# Fitting a helical minibinder to a DUF2087 protein

This site asks a binder to satisfy charged, polar and oily groups on one largely helical surface, where arginines, a glutamine and threonines lie alongside aliphatic side chains and a tyrosine. The target is a DUF2087 domain-containing protein from Levilactobacillus, possibly a single domain of it, and the 65-residue minibinder meets it with two helices.

Target sequence: MTQNAPLHLERLPRKQKRLQRVLEQIVTTIPTDHRLTEAEINAYLQPIYADYALLRRSLIDWHYLDRTPDGTAYWRVTTERNV

Starting binder: MSEKERLKLEAIEIMLSIIAYLSSNLAELIRKHRGGEGVSEQQIRMAGGALTRLIKRLAELLASQ

Computed backbone of the complex, before any changes:
């Protein structure tokens, strides 16, 4: 008996297309006007998903978020270089 | 229904689901802060900012077309 099951963010979707669509919406919650620390990124992600470290890594792996190699700064990836 | 419309509806569904989850968690953060349970004002502000940005993006998506 299937009902419309709302997306519950207790776990990330396993299907790659669905996961990508979820990640691209989640990344819009992160401001673009400055670089953020890992603690600030975690603070934005933690209310969205319990395993926010996995979520943060997924955003980086899918190229929605980027960071310095030492993890001192994070920012949203944009395909437009003029902003 | 066109593929374009289907993808837009999926994006709306996903945004609504995220908003529902974030809203519930934000309410929990606020309750914990009021109760002195280790939630800072900064955590609440950042979660509220995330919610506000997502609501704005949803509104833009709903107004498009």
């Amino acid at each position: 008996m299937t009902q419309n099951a709302p997306l519950h963010l207790e776990r990330l979707p396993r299907k790659q297309k669905r996961l990508q669509r979820v990640l691209e919406q989640i990344v819009t919650t992160i401001p673009t006007d400055h670089r953020l620390t890992e603690a600030e990124i975690n603070a934005y992600l933690q209310p969205i998903y319990a395993d926010y470290a996995l979520l943060r890594r997924s955003l980086i792996d899918w190229h929605y978020l980027d960071r310095t190699p030492d993890g001192t700064a994070y920012w949203r990836v944009t395909t437009e270089r003029n902003v | 229904m066109s593929e374009k419309e289907r993808l837009k509806l999926e994006a709306i569904e996903i945004m609504l689901s995220i908003i529902a989850y974030l809203s519930s968690n934000l309410a929990e953060l606020i309750r914990k802060h009021r109760g002195g349970e280790g939630v800072s004002e900064q955590q609440i502000r950042m979660a509220g900012g995330a919610l506000t940005r997502l609501i704005k993006r949803l509104a833009e998506l709903l107004a498009s077309q």

All structures and binding effects described here come from computation, not measurement.

At the start, the binder's first helix runs from target Arg18 and Arg21 past Gln25 to Pro47, while its second lies against target Thr28 to Pro31 and the helix bearing Tyr44. Each round makes one substitution in the template, meaning the best binder so far.

## The arginine patch and the edges of the site

Round 1 puts tryptophan in place of binder Ile14, which rests against target Arg18, Arg21, Val22 and Gln25. Taken alone, this variant may well bind far less tightly than the template. It has no reliable modelled placement, plausibly because an indole is too large for such an enclosed position. Ile14 stays.

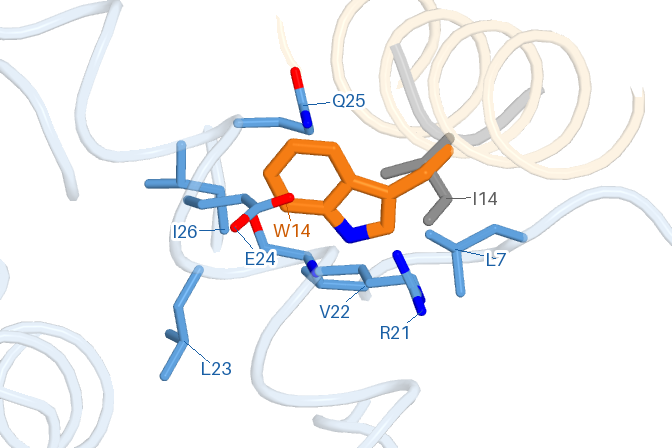
Tryptophan (orange) in place of binder Ile14 (gray), overlaid on the template's pose, with target residues including Arg21, Val22 and Gln25 in blue. In every panel, a dashed line is a polar contact in that particular model; the text follows the consensus of the predictions, so the two can differ.

Round 2 tries histidine in place of binder Gln43, which has no lasting contact with the target. We'd expect binding roughly on par with the template's. The histidine reaches target Gln46, but this contact apparently adds little, and the template keeps its glutamine.

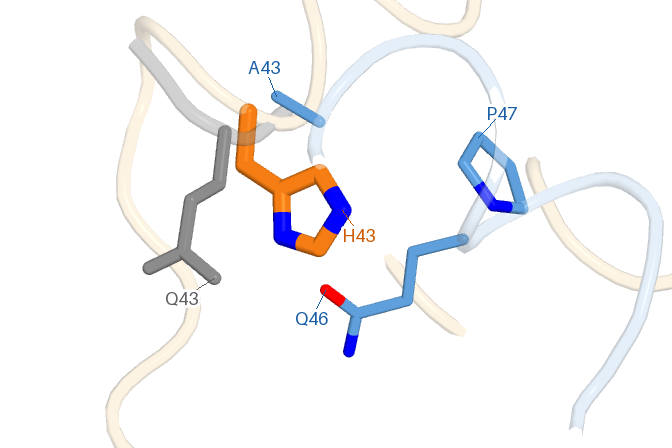
Histidine in place of binder Gln43, with target Ala43, Gln46 and Pro47.

Round 3 sets lysine in place of binder Arg53, which lies across target Thr29 and the loop residues Ile30 and Pro31. Predicted affinity is diminished, so Arg53 stays. No convincing complex emerges. Since lysine keeps the positive charge, arginine's reach or its flat guanidinium group may be what counts.

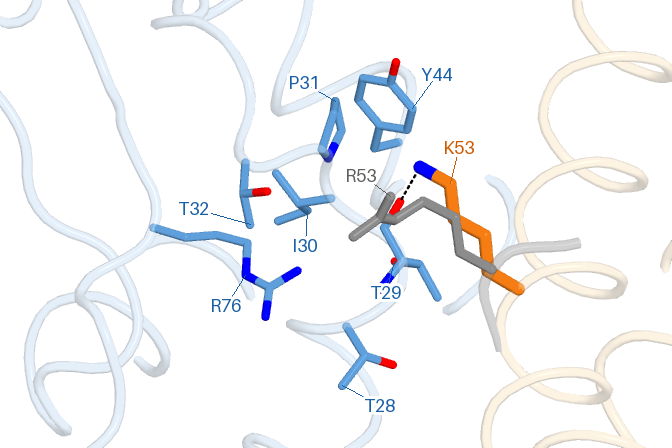
Lysine in place of binder Arg53, near target Thr29, Ile30 and Pro31.

Round 4 has isoleucine in place of binder Glu13, a salt-bridge partner of target Arg18. Engagement with the target likely fades, and the template is unchanged. The variant's position is uncertain, but a hydrocarbon side chain cannot pair with arginine's charge, which may explain the loss.

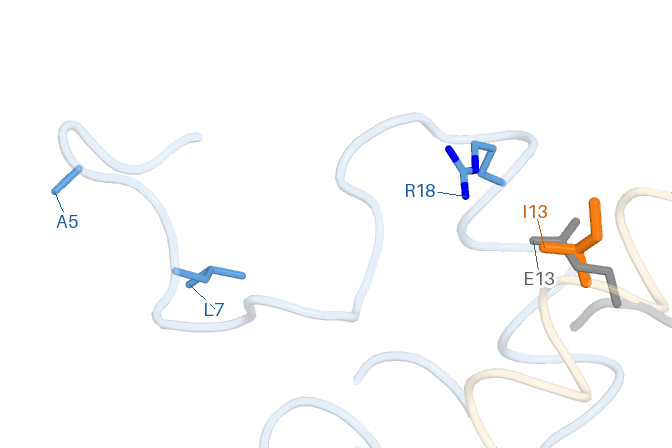
Isoleucine in place of binder Glu13, with target Ala5, Leu7 and Arg18.

Round 5 alters the same bridge to target Arg18, with histidine in place of binder Glu13. On its own, this substitution may well loosen binding, and it is not kept. Again there is no dependable pose. Histidine is polar but carries no negative charge, suggesting that polarity alone is insufficient.

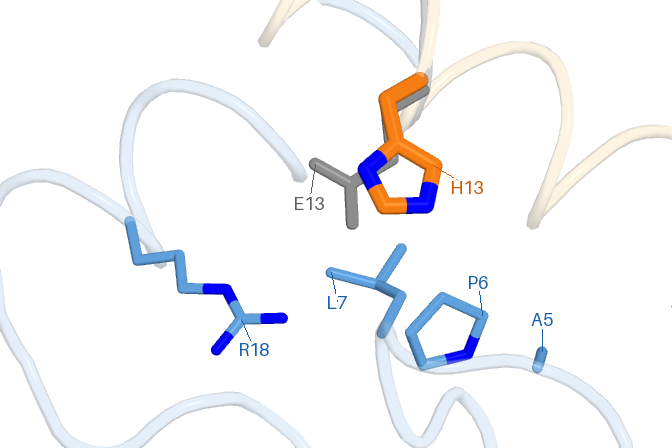
Histidine in place of binder Glu13, with target Ala5, Pro6, Leu7 and Arg18.

Round 6 puts isoleucine in place of binder Leu61, which sits late in the second helix without a steady target partner. We'd expect stronger binding, and this variant becomes the template. Isoleucine has no steady partner either, so the contacts do not explain the gain.

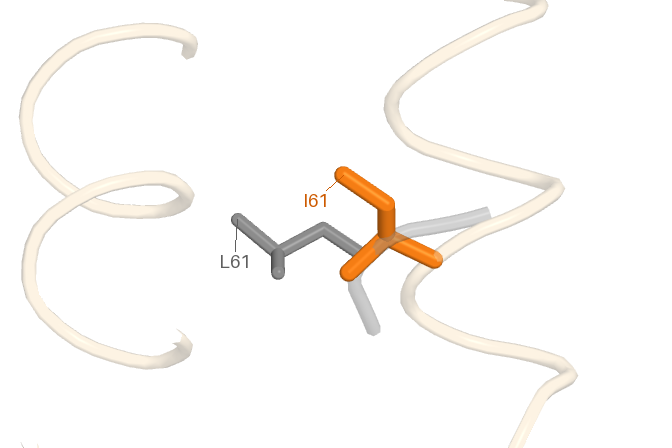
Isoleucine in place of binder Leu61, with no target residue near enough to show.

## The target helix from Arg18 to Gln25

Round 7 tries lysine in place of binder Ile18, which meets target Leu9 in the starting model and Gln25 in the current template. Predicted affinity falls sharply, so Ile18 stays. The modelling settles on no clear arrangement. A likely cause is the cost of stripping water from a charged amine within the interface.

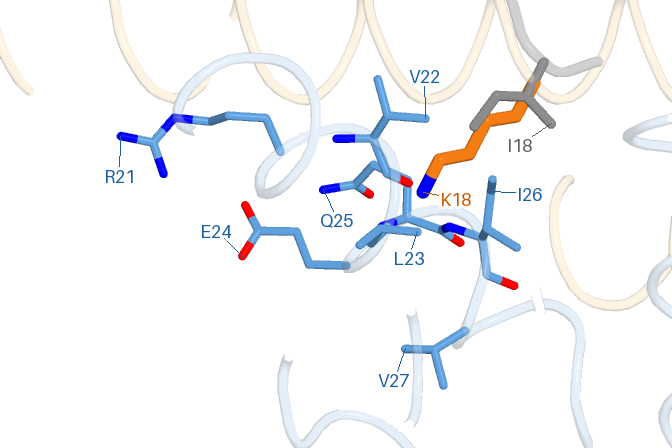
Lysine in place of binder Ile18, overlaid on the template's pose near target Val22, Gln25 and Ile26.

Round 8 sets threonine in place of binder Glu13, still paired with target Arg18. Engagement likely fades a great deal, and the glutamate is retained. No trustworthy pose results. Like isoleucine and histidine, threonine lacks the negative charge, and its modest helix propensity may add to the cost.

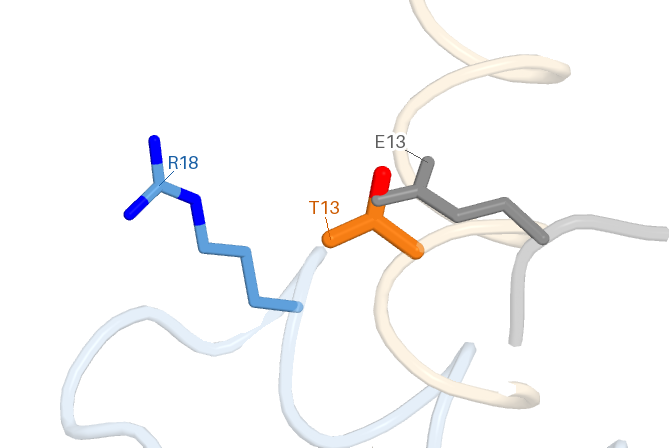
Threonine in place of binder Glu13, with target Arg18.

Round 9 repeats tryptophan in place of binder Ile14, now in the Ile61 template, where the old side chain still contacts target Arg18, Arg21, Val22 and Gln25. This variant may well bind far less tightly, and it is set aside. It again lacks a reliable placement, consistent with too much bulk in either background.

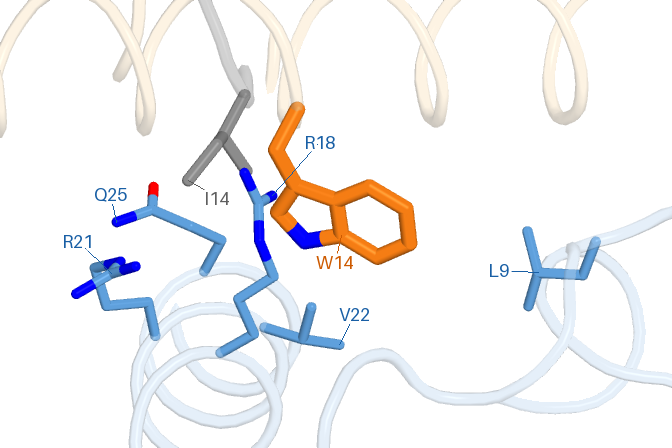
Tryptophan in place of binder Ile14, with target Leu9, Arg18, Arg21, Val22 and Gln25.

## The second helix and the surface around target Thr29

Round 10 has asparagine in place of binder Arg53, which covers target Thr29, Ile30 and Pro31 and lies near the like charge of target Arg76. We'd expect weaker binding, so the template stands. Asparagine only grazes target Thr29, and binder Met46 loses contact with target Glu40. Together with the lysine result, this suggests that arginine's fit along the loop outweighs any repulsion.

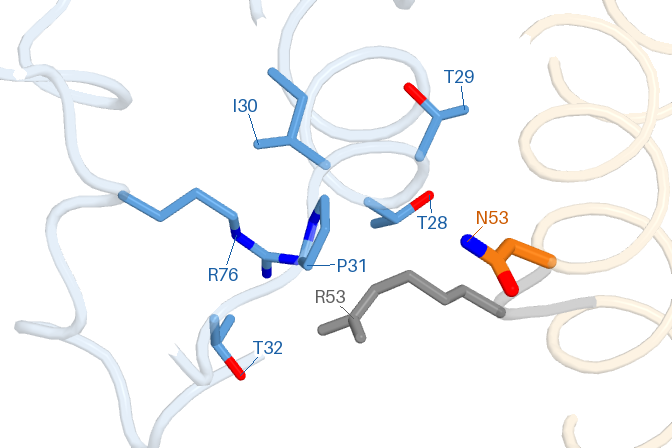
Asparagine in place of binder Arg53, near target Thr29, Ile30, Pro31 and Arg76.

Round 11 puts threonine in place of binder Ala50, which sits against target Thr29. Computed affinity is diminished, and alanine stays. Threonine keeps that contact and adds target Ile48, so lost contacts are not the explanation. Its branched side chain may crowd the interface or suit the helix less well.

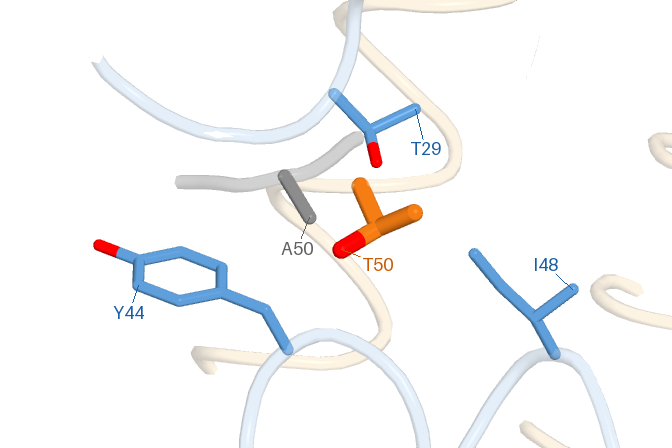
Threonine in place of binder Ala50, with target Thr29, Tyr44 and Ile48.

Round 12 tries glutamate in place of binder Gln42, which makes no persistent target contact. Engagement likely intensifies, and Glu42 joins Ile61 in the template. The glutamate gains no stable partner, leaving the improvement unexplained by contacts.

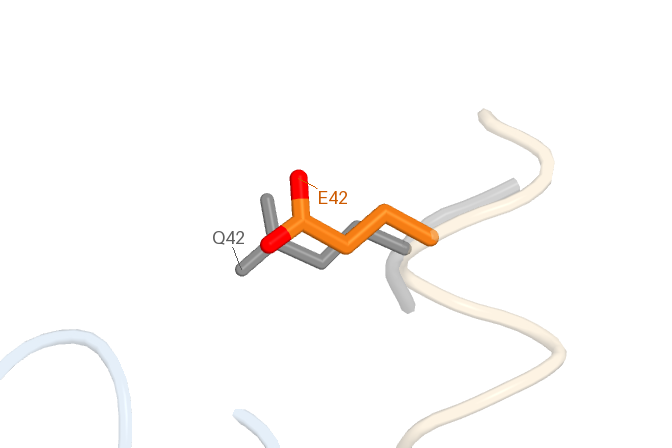
Glutamate in place of binder Gln42, with no target residue within drawing range.

Round 13 sets alanine in place of binder Leu54, which presses on target Thr29. Taken alone, this variant may well bind far more tightly, and it becomes the template. Alanine only brushes that threonine, but contacts shift elsewhere: binder Leu22 gains target Thr29, and binder Ala50 gains target Tyr44. Meanwhile, target Pro47 loses its contact with binder Leu22 and its backbone hydrogen bond with binder Asn25, and binder Met46 leaves target Ala43. One reading is that leucine at position 54 props the surfaces apart, and a smaller residue lets them settle into a better fit.

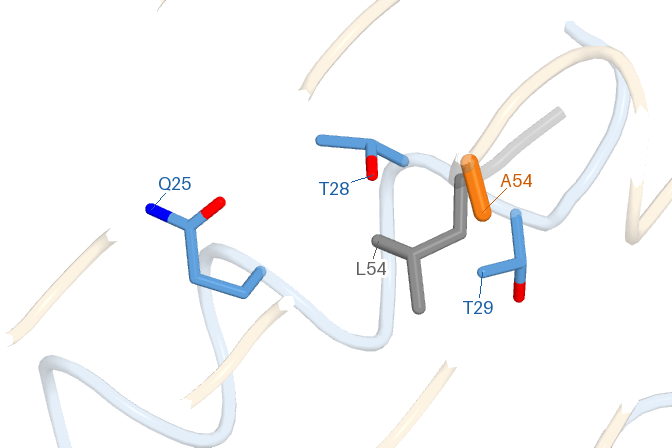
Alanine in place of binder Leu54, with target Gln25, Thr28 and Thr29.

## Around target Pro47 and Gln25

Round 14 has isoleucine in place of binder Asn25, which now leans on target Pro47. We'd expect much weaker binding, so Asn25 stays. The variant cannot be placed with confidence. The template already lacks the earlier hydrogen bond, so the cause may lie in isoleucine's branched shape or its lack of polarity.

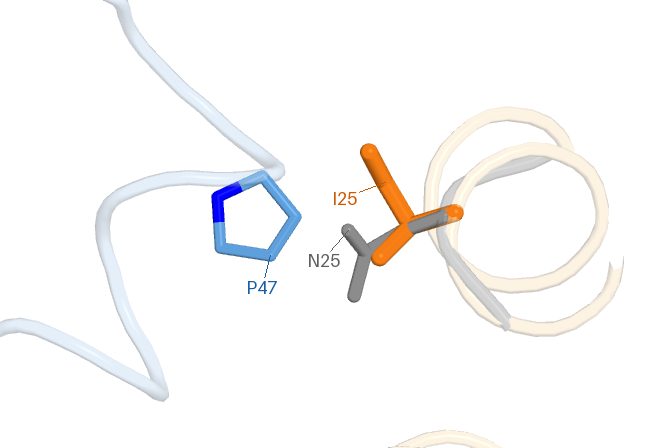
Isoleucine in place of binder Asn25, overlaid on the template's pose beside target Pro47.

Round 15 puts aspartate in place of binder Met15, which lies along target Gln25. Predicted affinity is greatly diminished, and methionine is kept. Aspartate hardly reaches the glutamine, although the backbone of binder Ala11 gains a hydrogen bond to it. That bond apparently cannot offset trading a long, nonpolar side chain for a short, charged one.

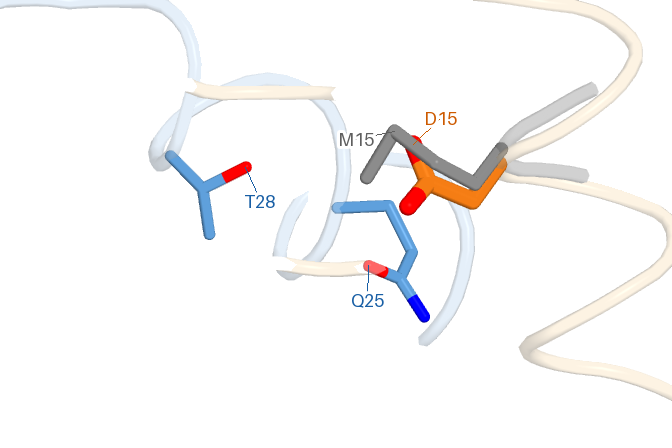
Aspartate in place of binder Met15, with target Gln25 and Thr28.

Round 16 tries histidine in place of binder Ile61, which in this template just skims target Gln25. Engagement likely fades, so Ile61 remains. Histidine forms a hydrogen bond with that glutamine, while binder Tyr21 gains target Ile48 and binder Leu22 regains target Pro47. These additions do not account for the decline. As isoleucine also outranks leucine here, its particular shape may matter.

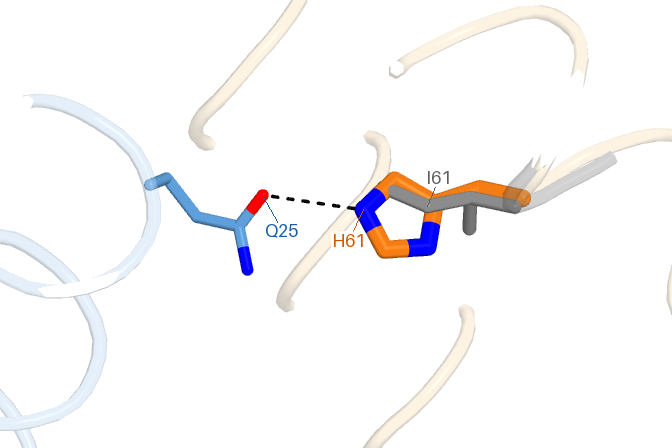
Histidine in place of binder Ile61, with target Gln25.

## The interface as a whole

The best design is the round 13 template, with glutamate in place of Gln42, alanine in place of Leu54 and isoleucine in place of Leu61. It is predicted to bind far better than the start, and its interface is modelled with confidence.

Best binder: MSEKERLKLEAIEIMLSIIAYLSSNLAELIRKHRGGEGVSEEQIRMAGGALTRAIKRLAEILASQ

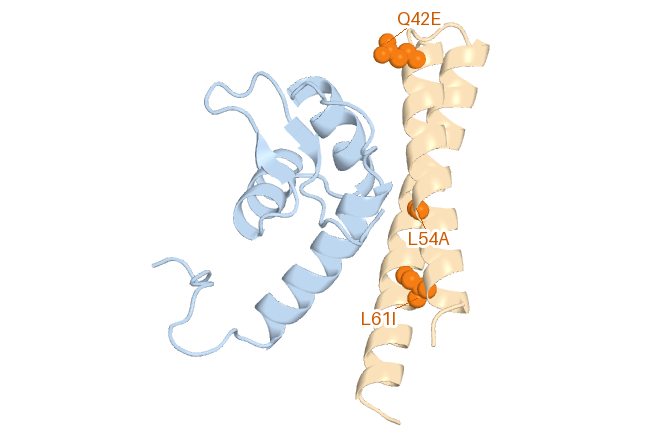
The whole complex, with the target in pale blue, the binder in pale orange and the side chains that differ from the start as orange spheres.

On the binder's first helix, the predictions favor acidic residues facing the arginines, then medium-sized nonpolar ones. Binder Glu10 forms salt bridges with target Arg18 and Arg21. Binder Glu13 outranks every replacement tried, although its bridge is absent from the best design's model. Binder Ile14, Met15 and Ile18 gather around target Gln25, binder Leu22 spans target Thr29 and Ile48, and binder Asn25 meets target Pro47.

On the second helix, they favor alanine at binder positions 50 and 54, along with Arg53, which in the best design covers the target loop and forms a hydrogen bond to the backbone of target Thr29. Binder Met46 against target Glu40 and Tyr44, and binder Arg57 against target Thr28, extend the interface but are untested by substitution. Binder Ile61 and Glu42 are preferred for unclear reasons, the latter despite lying near the like charge of target Glu40 in the best design.

The predictions argue against great bulk at binder position 14, aspartate at 15, lysine at 18, isoleucine at 25, loss of the acid at 13 and a shorter side chain at 53. Overall, they favor a close fit of both helices over any single added contact or hydrogen bond.